# Nanobody swaps against the repressor YtrA

The target is YtrA, an HTH-type transcriptional repressor from Bacillota, and the sequence may cover just one domain.

Target sequence: MLDFSELSLNTSEPVYAQINEFIKRQIFLGKVKKGEPLPSRREMATLLKINPNTAQRAFRALEDAGLVLTPKNTVSILYFDEELLLDIQREMTADIVAEFVKKLKENKLSLDEVMGLLQQEWEKGAKE

Starting nanobody: QVQLQESGGGLVQAGGSLRLSCAASGSISENNVTTWYRQAPGKQREWVATMTNDDLKIYASSVEGRFTLSRDNAKNTVYLQMNSLKPEDTAVYYCNLIQGDVSYWGQGTQVTVSS

Modelled complex:
């Protein structure tokens, strides 16, 4: 079930892109499924404390990305094909790696150090 | 403004069938979405199926092929026909109706599938 309380908007990225990425992550984590309704545009604007035009833009971006379908005069429904689901899974996996690398660089670790640490941690948690 | 009443739950043996009803009363718009959720004890609420106003019917993979949505617009009622029931289907089933900007929930109906 979709829960926007987990989304903390920043000021460095477009709001519609942050909402899009959040929904993709919820799909990736299995917290929301194809066929589930989204909040209305007004509800999203209230939940995220954004203006209605910003919420409208976010919903348009979701439709353009093929993530939702909006039946006439109703709420948008999560609706996407298997190809897009696979793309989401690839993208979210790449994002995990990118975030990991970013944090390691912030701590001034070199690639050689990271590879060593990664191998050590991988071997500690070896499971079937 | 809108009130939902689920019914049709009960105790059934594995392999059996039940039909749940979600009857809506009050100011019902023809432009609505009806969704079924279920919640087993100690588990998070799980999406089951969605029925749109233009007859798109979408099912969770765990119930697809066994559960069927239908509706009677004259009675403002959506049905969930549940066939080939399994113990894993044991839960409280809730219907949700969204029209306009408002989401309405029923009280839920218990479904218990014995092995």
């Amino acid at each position: 079930m979709l829960d926007f309380s987990e989304l903390s908007l920043n000021t460095s990225e477009p709001v519609y892109a942050q909402i899009n990425e959040f929904i993709k992550r919820q799909i990736f984590l299995g917290k929301v499924k194809k066929g589930e309704p989204l909040p209305s545009r007004r509800e999203m604007a209230t939940l995220l404390k954004i203006n209605p035009n910003t919420a409208q833009r976010a919903f348009r971006a979701l439709e353009d990305a093929g993530l939702v379908l909006t039946p006439k005069n109703t709420v948008s429904i999560l609706y996407f094909d298997e190809e897009l689901l696979l793309d989401i899974q690839r993208e979210m996996t790449a994002d995990i790696v990118a975030e990991f690398v970013k944090k390691l660089k912030e701590n001034k670790l070199s690639l050689d150090e990271v590879m060593g640490l990664l191998q050590q941690e991988w071997e500690k948690g070896a499971k079937e | 403004q809108v009130q939902l009443q689920e019914s049709g739950g009960g105790l059934v043996q594995a392999g059996g069938s039940l039909r749940l009803s979600c009857a809506a009363s009050g100011s019902i718009s023809e432009n609505n979405v009806t969704t079924w959720y279920r919640q087993a004890p100690g588990k998070q609420r799980e999406w089951v199926a969605t029925m749109t106003n233009d007859d798109l019917k979408i099912y969770a993979s765990s119930v697809e092929g066994r559960f069927t949505l239908s509706r009677d617009n004259a009675k403002n009622t959506v049905y969930l026909q549940m066939n080939s029931l399994k113990p894993e289907d044991t839960a409280v089933y809730y219907c949700n109706l969204i029209q306009g900007d408002v989401s309405y929930w029923g009280q839920g109906t218990q479904v218990t599938v014995s092995s």

Residues are numbered sequentially along each chain, without an antibody numbering scheme. All structures and binding outcomes here are computed rather than measured.

The site consists mainly of two target loops, K33 to P37 and P71 to V75, together with strand residues I77 and Y79. In the starting design, the binder's CDR2 residues T50 and N53 hydrogen bond to the backbone of target G35 and K72, respectively, while framework W47 lies along target K33 to E36. Binder V33, I58 and I98 supply nonpolar contacts, and binder D101 forms a salt bridge with target R42.

## Round 1: N31->H and T50->R

With N31->H in CDR1 and T50->R in CDR2, predicted binding is much weaker, and the starting design remains the current lead. In the lead, binder N31 rests against target N73 and binder T50 bonds to the backbone of target G35. The variant cannot be placed reliably on the target. Arginine may be too long for a position so close to the target's main chain, though the histidine could also contribute.

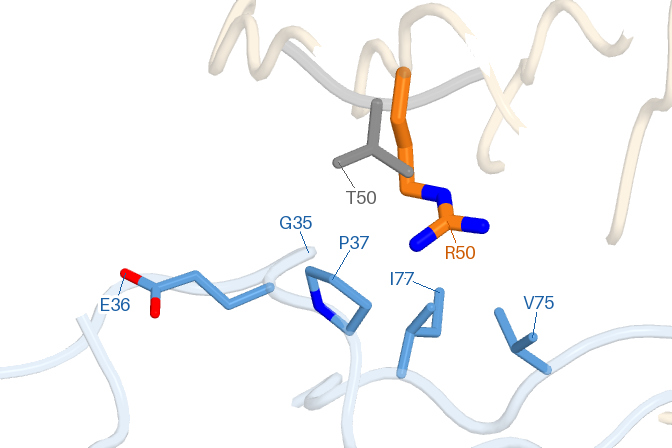
Binder T50->R beside target G35, E36, P37, V75 and I77, with the old side chain gray, the new one orange and target residues blue. Throughout, dashed lines are the polar contacts of just the one model drawn; the text follows the consensus of the predictions, so the two can differ.

## Round 2: D54->A and D55->G

The CDR2 swaps D54->A and D55->G are predicted to impair binding severely and are dropped. Binder D54 only grazes target P71, and binder D55 has no lasting contact, yet the variant has no dependable bound structure. The contacts do not explain this. Removing two charges and adding a flexible glycine might alter the loop's shape.

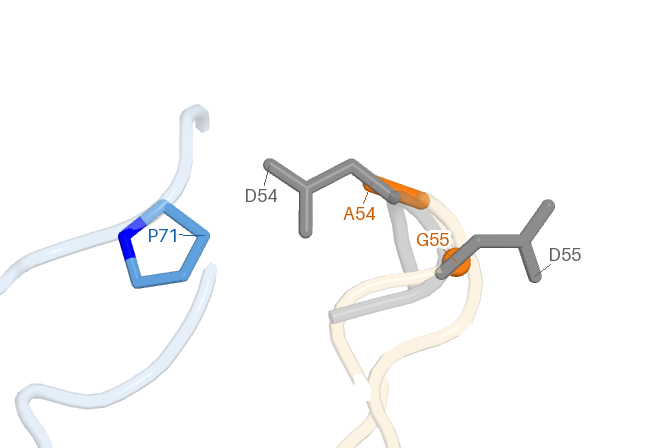
Binder D54->A and D55->G with target P71.

## Round 3: D54->L and G100->Q

Pairing D54->L with G100->Q in CDR3 makes predicted binding far weaker, so the lead stands. Both original residues are peripheral, with binder D54 brushing target P71 and binder G100 brushing target S40. Where their replacements sit is uncertain. Aspartate and glycine both suit tight turns, so the cost may lie in the conformation of either loop.

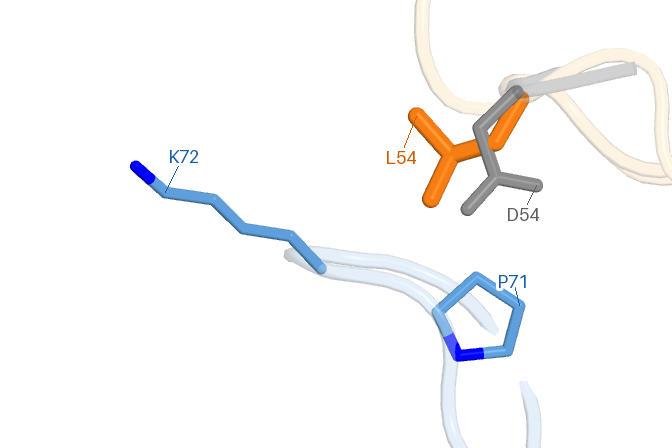
Binder D54->L near target P71 and K72.

## Round 4: N53->K, L56->P and G100->Y

Predicted binding is weaker after N53->K, L56->P and G100->Y, and none is kept. In the lead, binder N53 bonds to the backbone of target K72, while binder L56 lightly touches target L69 and Y79 and binder G100 skims target S40. The variant gives no trustworthy contacts. Lysine near target K72 could be repelled, proline could distort CDR2, and tyrosine removes glycine's flexibility, but these effects cannot be separated.

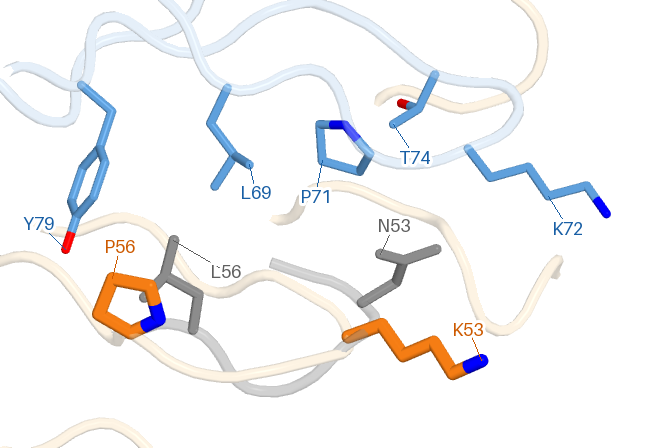
Binder L56->P and N53->K with target L69, P71, K72, T74 and Y79.

## Round 5: T35->I, T50->D and T52->D

Together, T35->I, T50->D and T52->D are predicted to impair binding greatly, leaving the lead unchanged. Before the swaps, binder T35 in CDR1 just reaches target P37, binder T50 bonds to target G35, and binder T52 leans on target P71. Afterward the binding mode is unclear. Two carboxylates would probably be costly to bury against this largely nonpolar patch, especially near target E36.

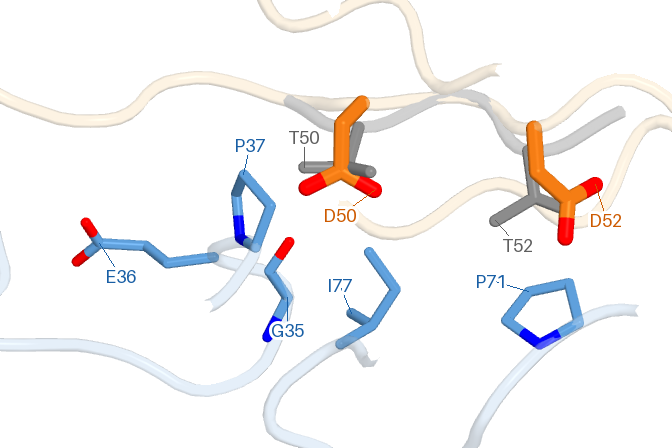
Binder T50->D and T52->D, overlaid on the earlier design's pose, with target G35, E36, P37, P71 and I77.

## Round 6: N31->W and I58->Q

N31->W with I58->Q gives much weaker predicted binding and is set aside. In the lead, binder N31 meets target N73, and binder I58 in CDR2 sits against target G35 and Y79. No reliable complex emerges for the variant. Polar glutamine may be a poor partner for the tyrosine ring, or tryptophan may crowd the target loop.

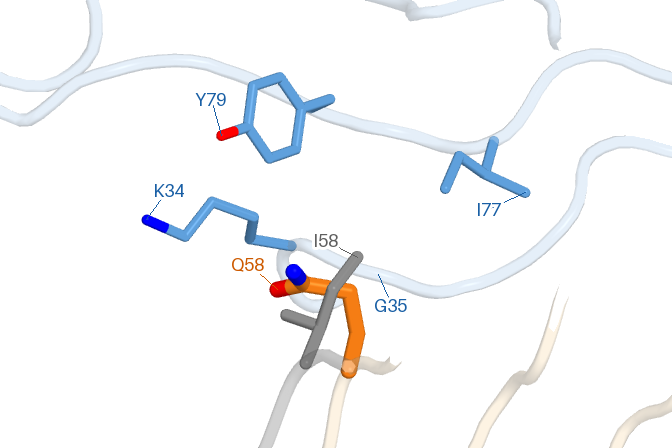
Binder I58->Q with target K34, G35, I77 and Y79.

## Round 7: T50->S, N53->T and D101->H

The combination of T50->S, N53->T and D101->H weakens predicted binding sharply and is not carried forward. It alters the binder residues that bond to the backbone of target G35 and K72 and pair with target R42, and the variant's placement is unresolved. Serine keeps a hydroxyl but loses a methyl group, threonine has less reach than asparagine, and histidine lacks the negative charge. Any of these could matter.

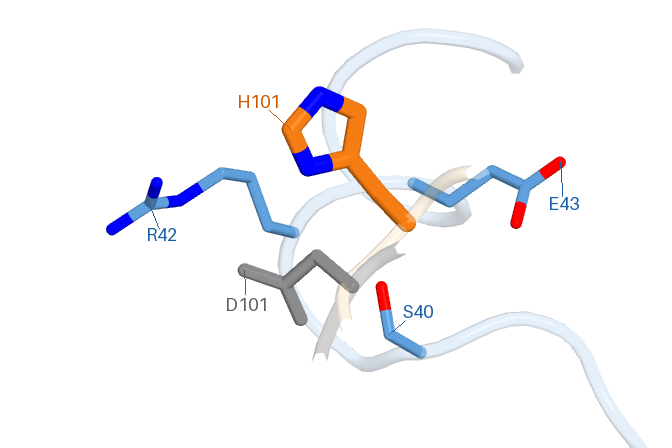
Binder D101->H with target S40, R42 and E43.

## Round 8: E30->I and I58->F

E30->I and I58->F are predicted to improve binding, and this variant becomes the current lead. Binder F58 keeps isoleucine's contacts with target G35 and Y79 and extends to target K34 and I77. Binder position 30, in CDR1, has no steady contact before or after. The broader aromatic surface is thus the likelier cause, although neither swap is tested alone.

Elsewhere, binder T35 takes over from binder I98 against target P37. Binder N31 leaves target N73, and binder V33 leaves target I77.

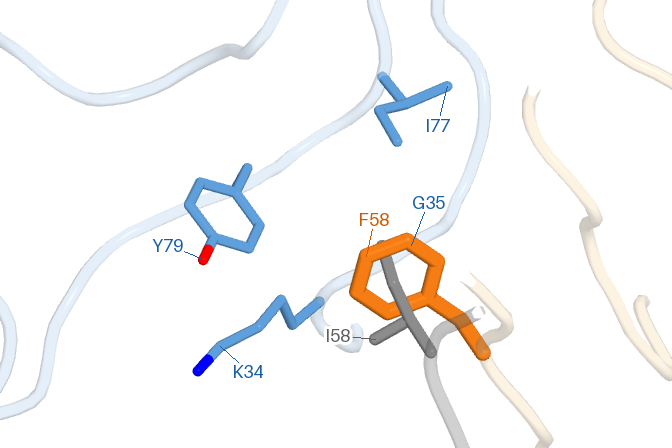
Binder I58->F with target K34, G35, I77 and Y79.

## Round 9: T50->L and S103->N

Adding T50->L and S103->N to the new lead makes predicted binding much weaker, so neither stays. Binder L50 presses against target P37 and I77 but lacks threonine's hydrogen bond to target G35. Binder position 103, in CDR3, only skims target E43 in either form. Binder W47 trades target K33 for P37, while binder T35 and Y37 lose target P37 and M1, respectively. Extra nonpolar bulk at position 50 appears to be a poor substitute for a small hydrogen-bonding group.

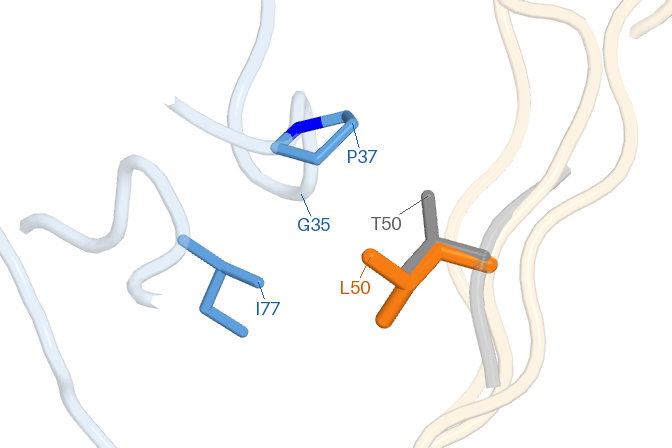
Binder T50->L with target G35, P37 and I77.

## Round 10: V33->Q and T52->Y

V33->Q in CDR1 and T52->Y in CDR2 are predicted to impair binding, and the lead holds. Binder V33 touches target P71, T74 and V75, of which glutamine retains only V75. Binder Y52 gives up target P71, lies against target V75 and I77, and bonds to the backbone of target G35.

Meanwhile, binder T50 loses its own bond to G35 and binder F58 loses target I77, suggesting that the tyrosine displaces useful neighbors. A new hydrogen bond from binder S103 to target E43 and contact between binder W47 and target P37 apparently do not compensate.

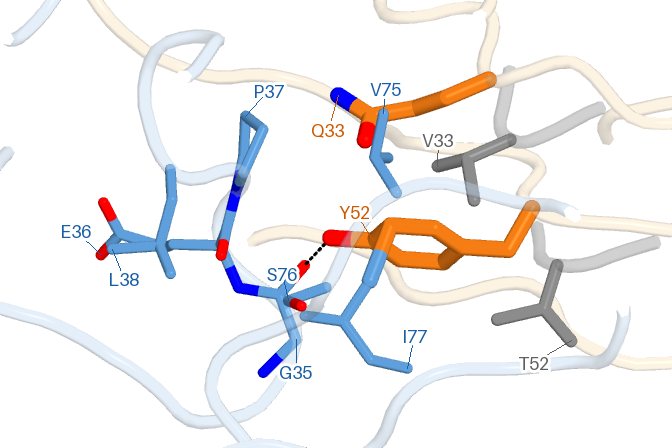
Binder T52->Y and V33->Q with target G35 to L38 and V75 to I77.

## Round 11: S29->D, N53->P and I98->F

Predicted binding is stronger with S29->D, N53->P and I98->F, and all three enter the current lead. Binder N53, by now only loosely touching the target, gives way to a proline that nestles against target P71 and K72. Binder F98 in CDR3 meets target V75 as isoleucine does. Binder D29 in CDR1 just reaches target K72, whereas serine has no stable contact.

Binder N31 also gains a backbone hydrogen bond to target K72 and binder T50 gains target I77, while binder V33 loses target T74. Proline may stiffen CDR2 and aspartate may attract the lysine, but the credit belongs to the set.

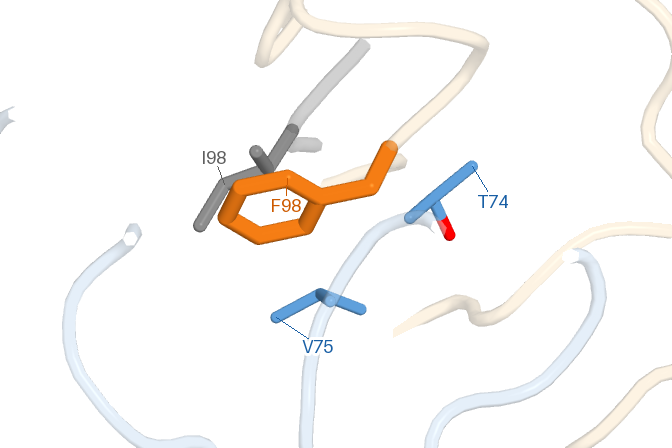
Binder I98->F with target T74 and V75.

## Round 12: F58->V and D101->G

F58->V and D101->G bring a large drop in predicted binding and are discarded. In the lead, binder F58 spans target K34, G35, I77 and Y79, whereas binder D101 now only brushes target R42. The variant settles into no convincing position. Valine is probably too short to cover the ring's patch, though glycine may also loosen CDR3.

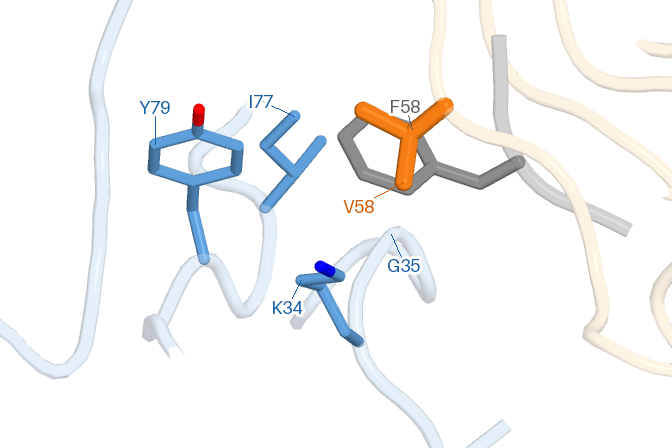
Binder F58->V with target K34, G35, I77 and Y79.

## Round 13: T35->I and V102->T

The pair T35->I and V102->T is predicted to improve binding and joins the current lead. Binder position 35 rests on target P37 before and after, and binder position 102 in CDR3 makes no persistent contact, so the contacts alone do not explain the gain. Isoleucine may match the nonpolar proline ring better. Its presence here also suggests that the aspartates account for the loss in round 5.

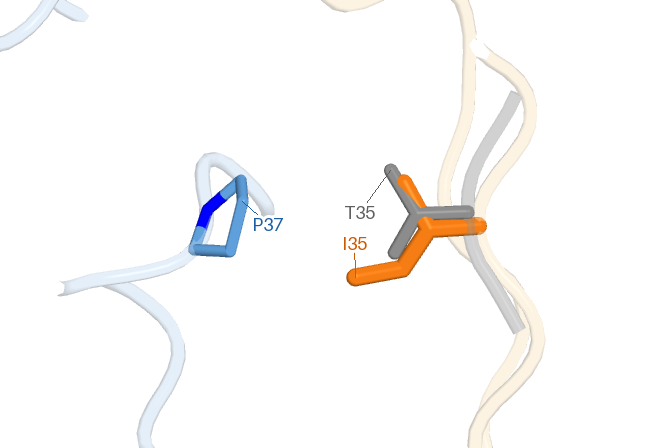
Binder T35->I with target P37.

## Round 14: F98->L and G100->I

After F98->L and G100->I, predicted binding is far weaker, and the lead is retained. Binder L98 still contacts target V75, and binder I100, like glycine, only grazes target T74. Binder T50 loses its packing against target G35, a small change for so large an effect. A branched residue in place of glycine may strain CDR3, which would fit rounds 3 and 4, though position 100 never changes alone.

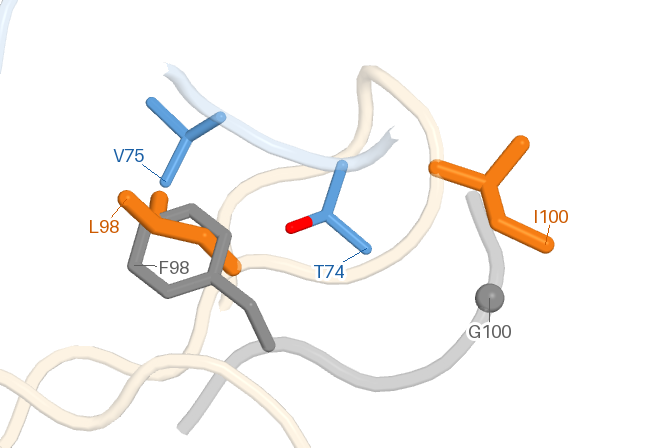
Binder F98->L and G100->I with target T74 and V75.

## Round 15: F98->N and Q99->L

F98->N and Q99->L leave predicted binding essentially unchanged, so the lead keeps F98 and Q99. Binder N98 maintains the contact with target V75. Binder Q99 skims target T74, and leucine there skims both T74 and V75. Unless the swaps offset each other, position 98 does not need a ring, which points toward G100->I as the problem in round 14.

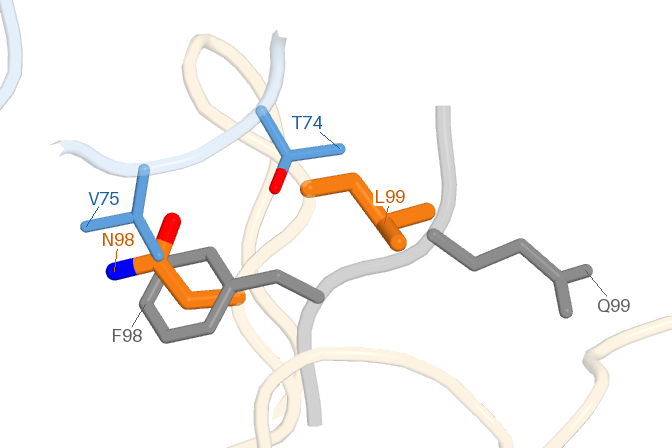
Binder F98->N and Q99->L with target T74 and V75.

## The resulting design

The best design overall is the lead from round 13, carrying S29->D, E30->I, T35->I, N53->P, I58->F, I98->F and V102->T. Its predicted binding is much stronger than that of the start, and its interface is modelled with confidence.

Final nanobody: QVQLQESGGGLVQAGGSLRLSCAASGSIDINNVTIWYRQAPGKQREWVATMTPDDLKFYASSVEGRFTLSRDNAKNTVYLQMNSLKPEDTAVYYCNLFQGDTSYWGQGTQVTVSS

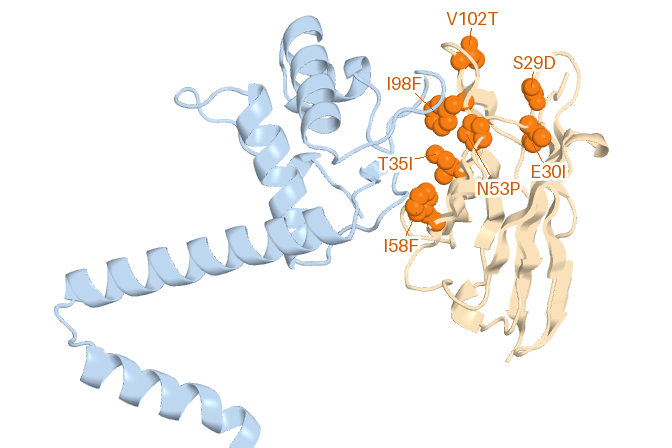
The whole final complex, with the target pale blue, the binder pale orange and side chains that differ from the start as orange spheres.

## What YtrA wants from a binder

The predictions favor an interface centered on CDR2. Binder position 50 suits threonine, which bonds to the backbone of target G35 and touches I77. Binder position 58 suits an aromatic ring spanning target K34, G35, I77 and Y79. Compact residues fit around target P71, as binder V33, T52 and P53 do, and nonpolar binder I35 joins framework W47 against target P37.

Polar contacts complete the modelled site. Binder N31 and Y59 make backbone hydrogen bonds to target K72 and K33, respectively, and binder framework E64 forms a salt bridge with target K33. Binder position 98 contacts target V75 with every side chain tried and seems more tolerant.

The predictions disfavor replacing binder T50, putting a small or polar residue at 58, or adding bulk or charge at 52. They also favor keeping binder D54, D55 and G100, which may shape their loops despite making little or no target contact. Because every round combines swaps, each of these single-position preferences remains an inference.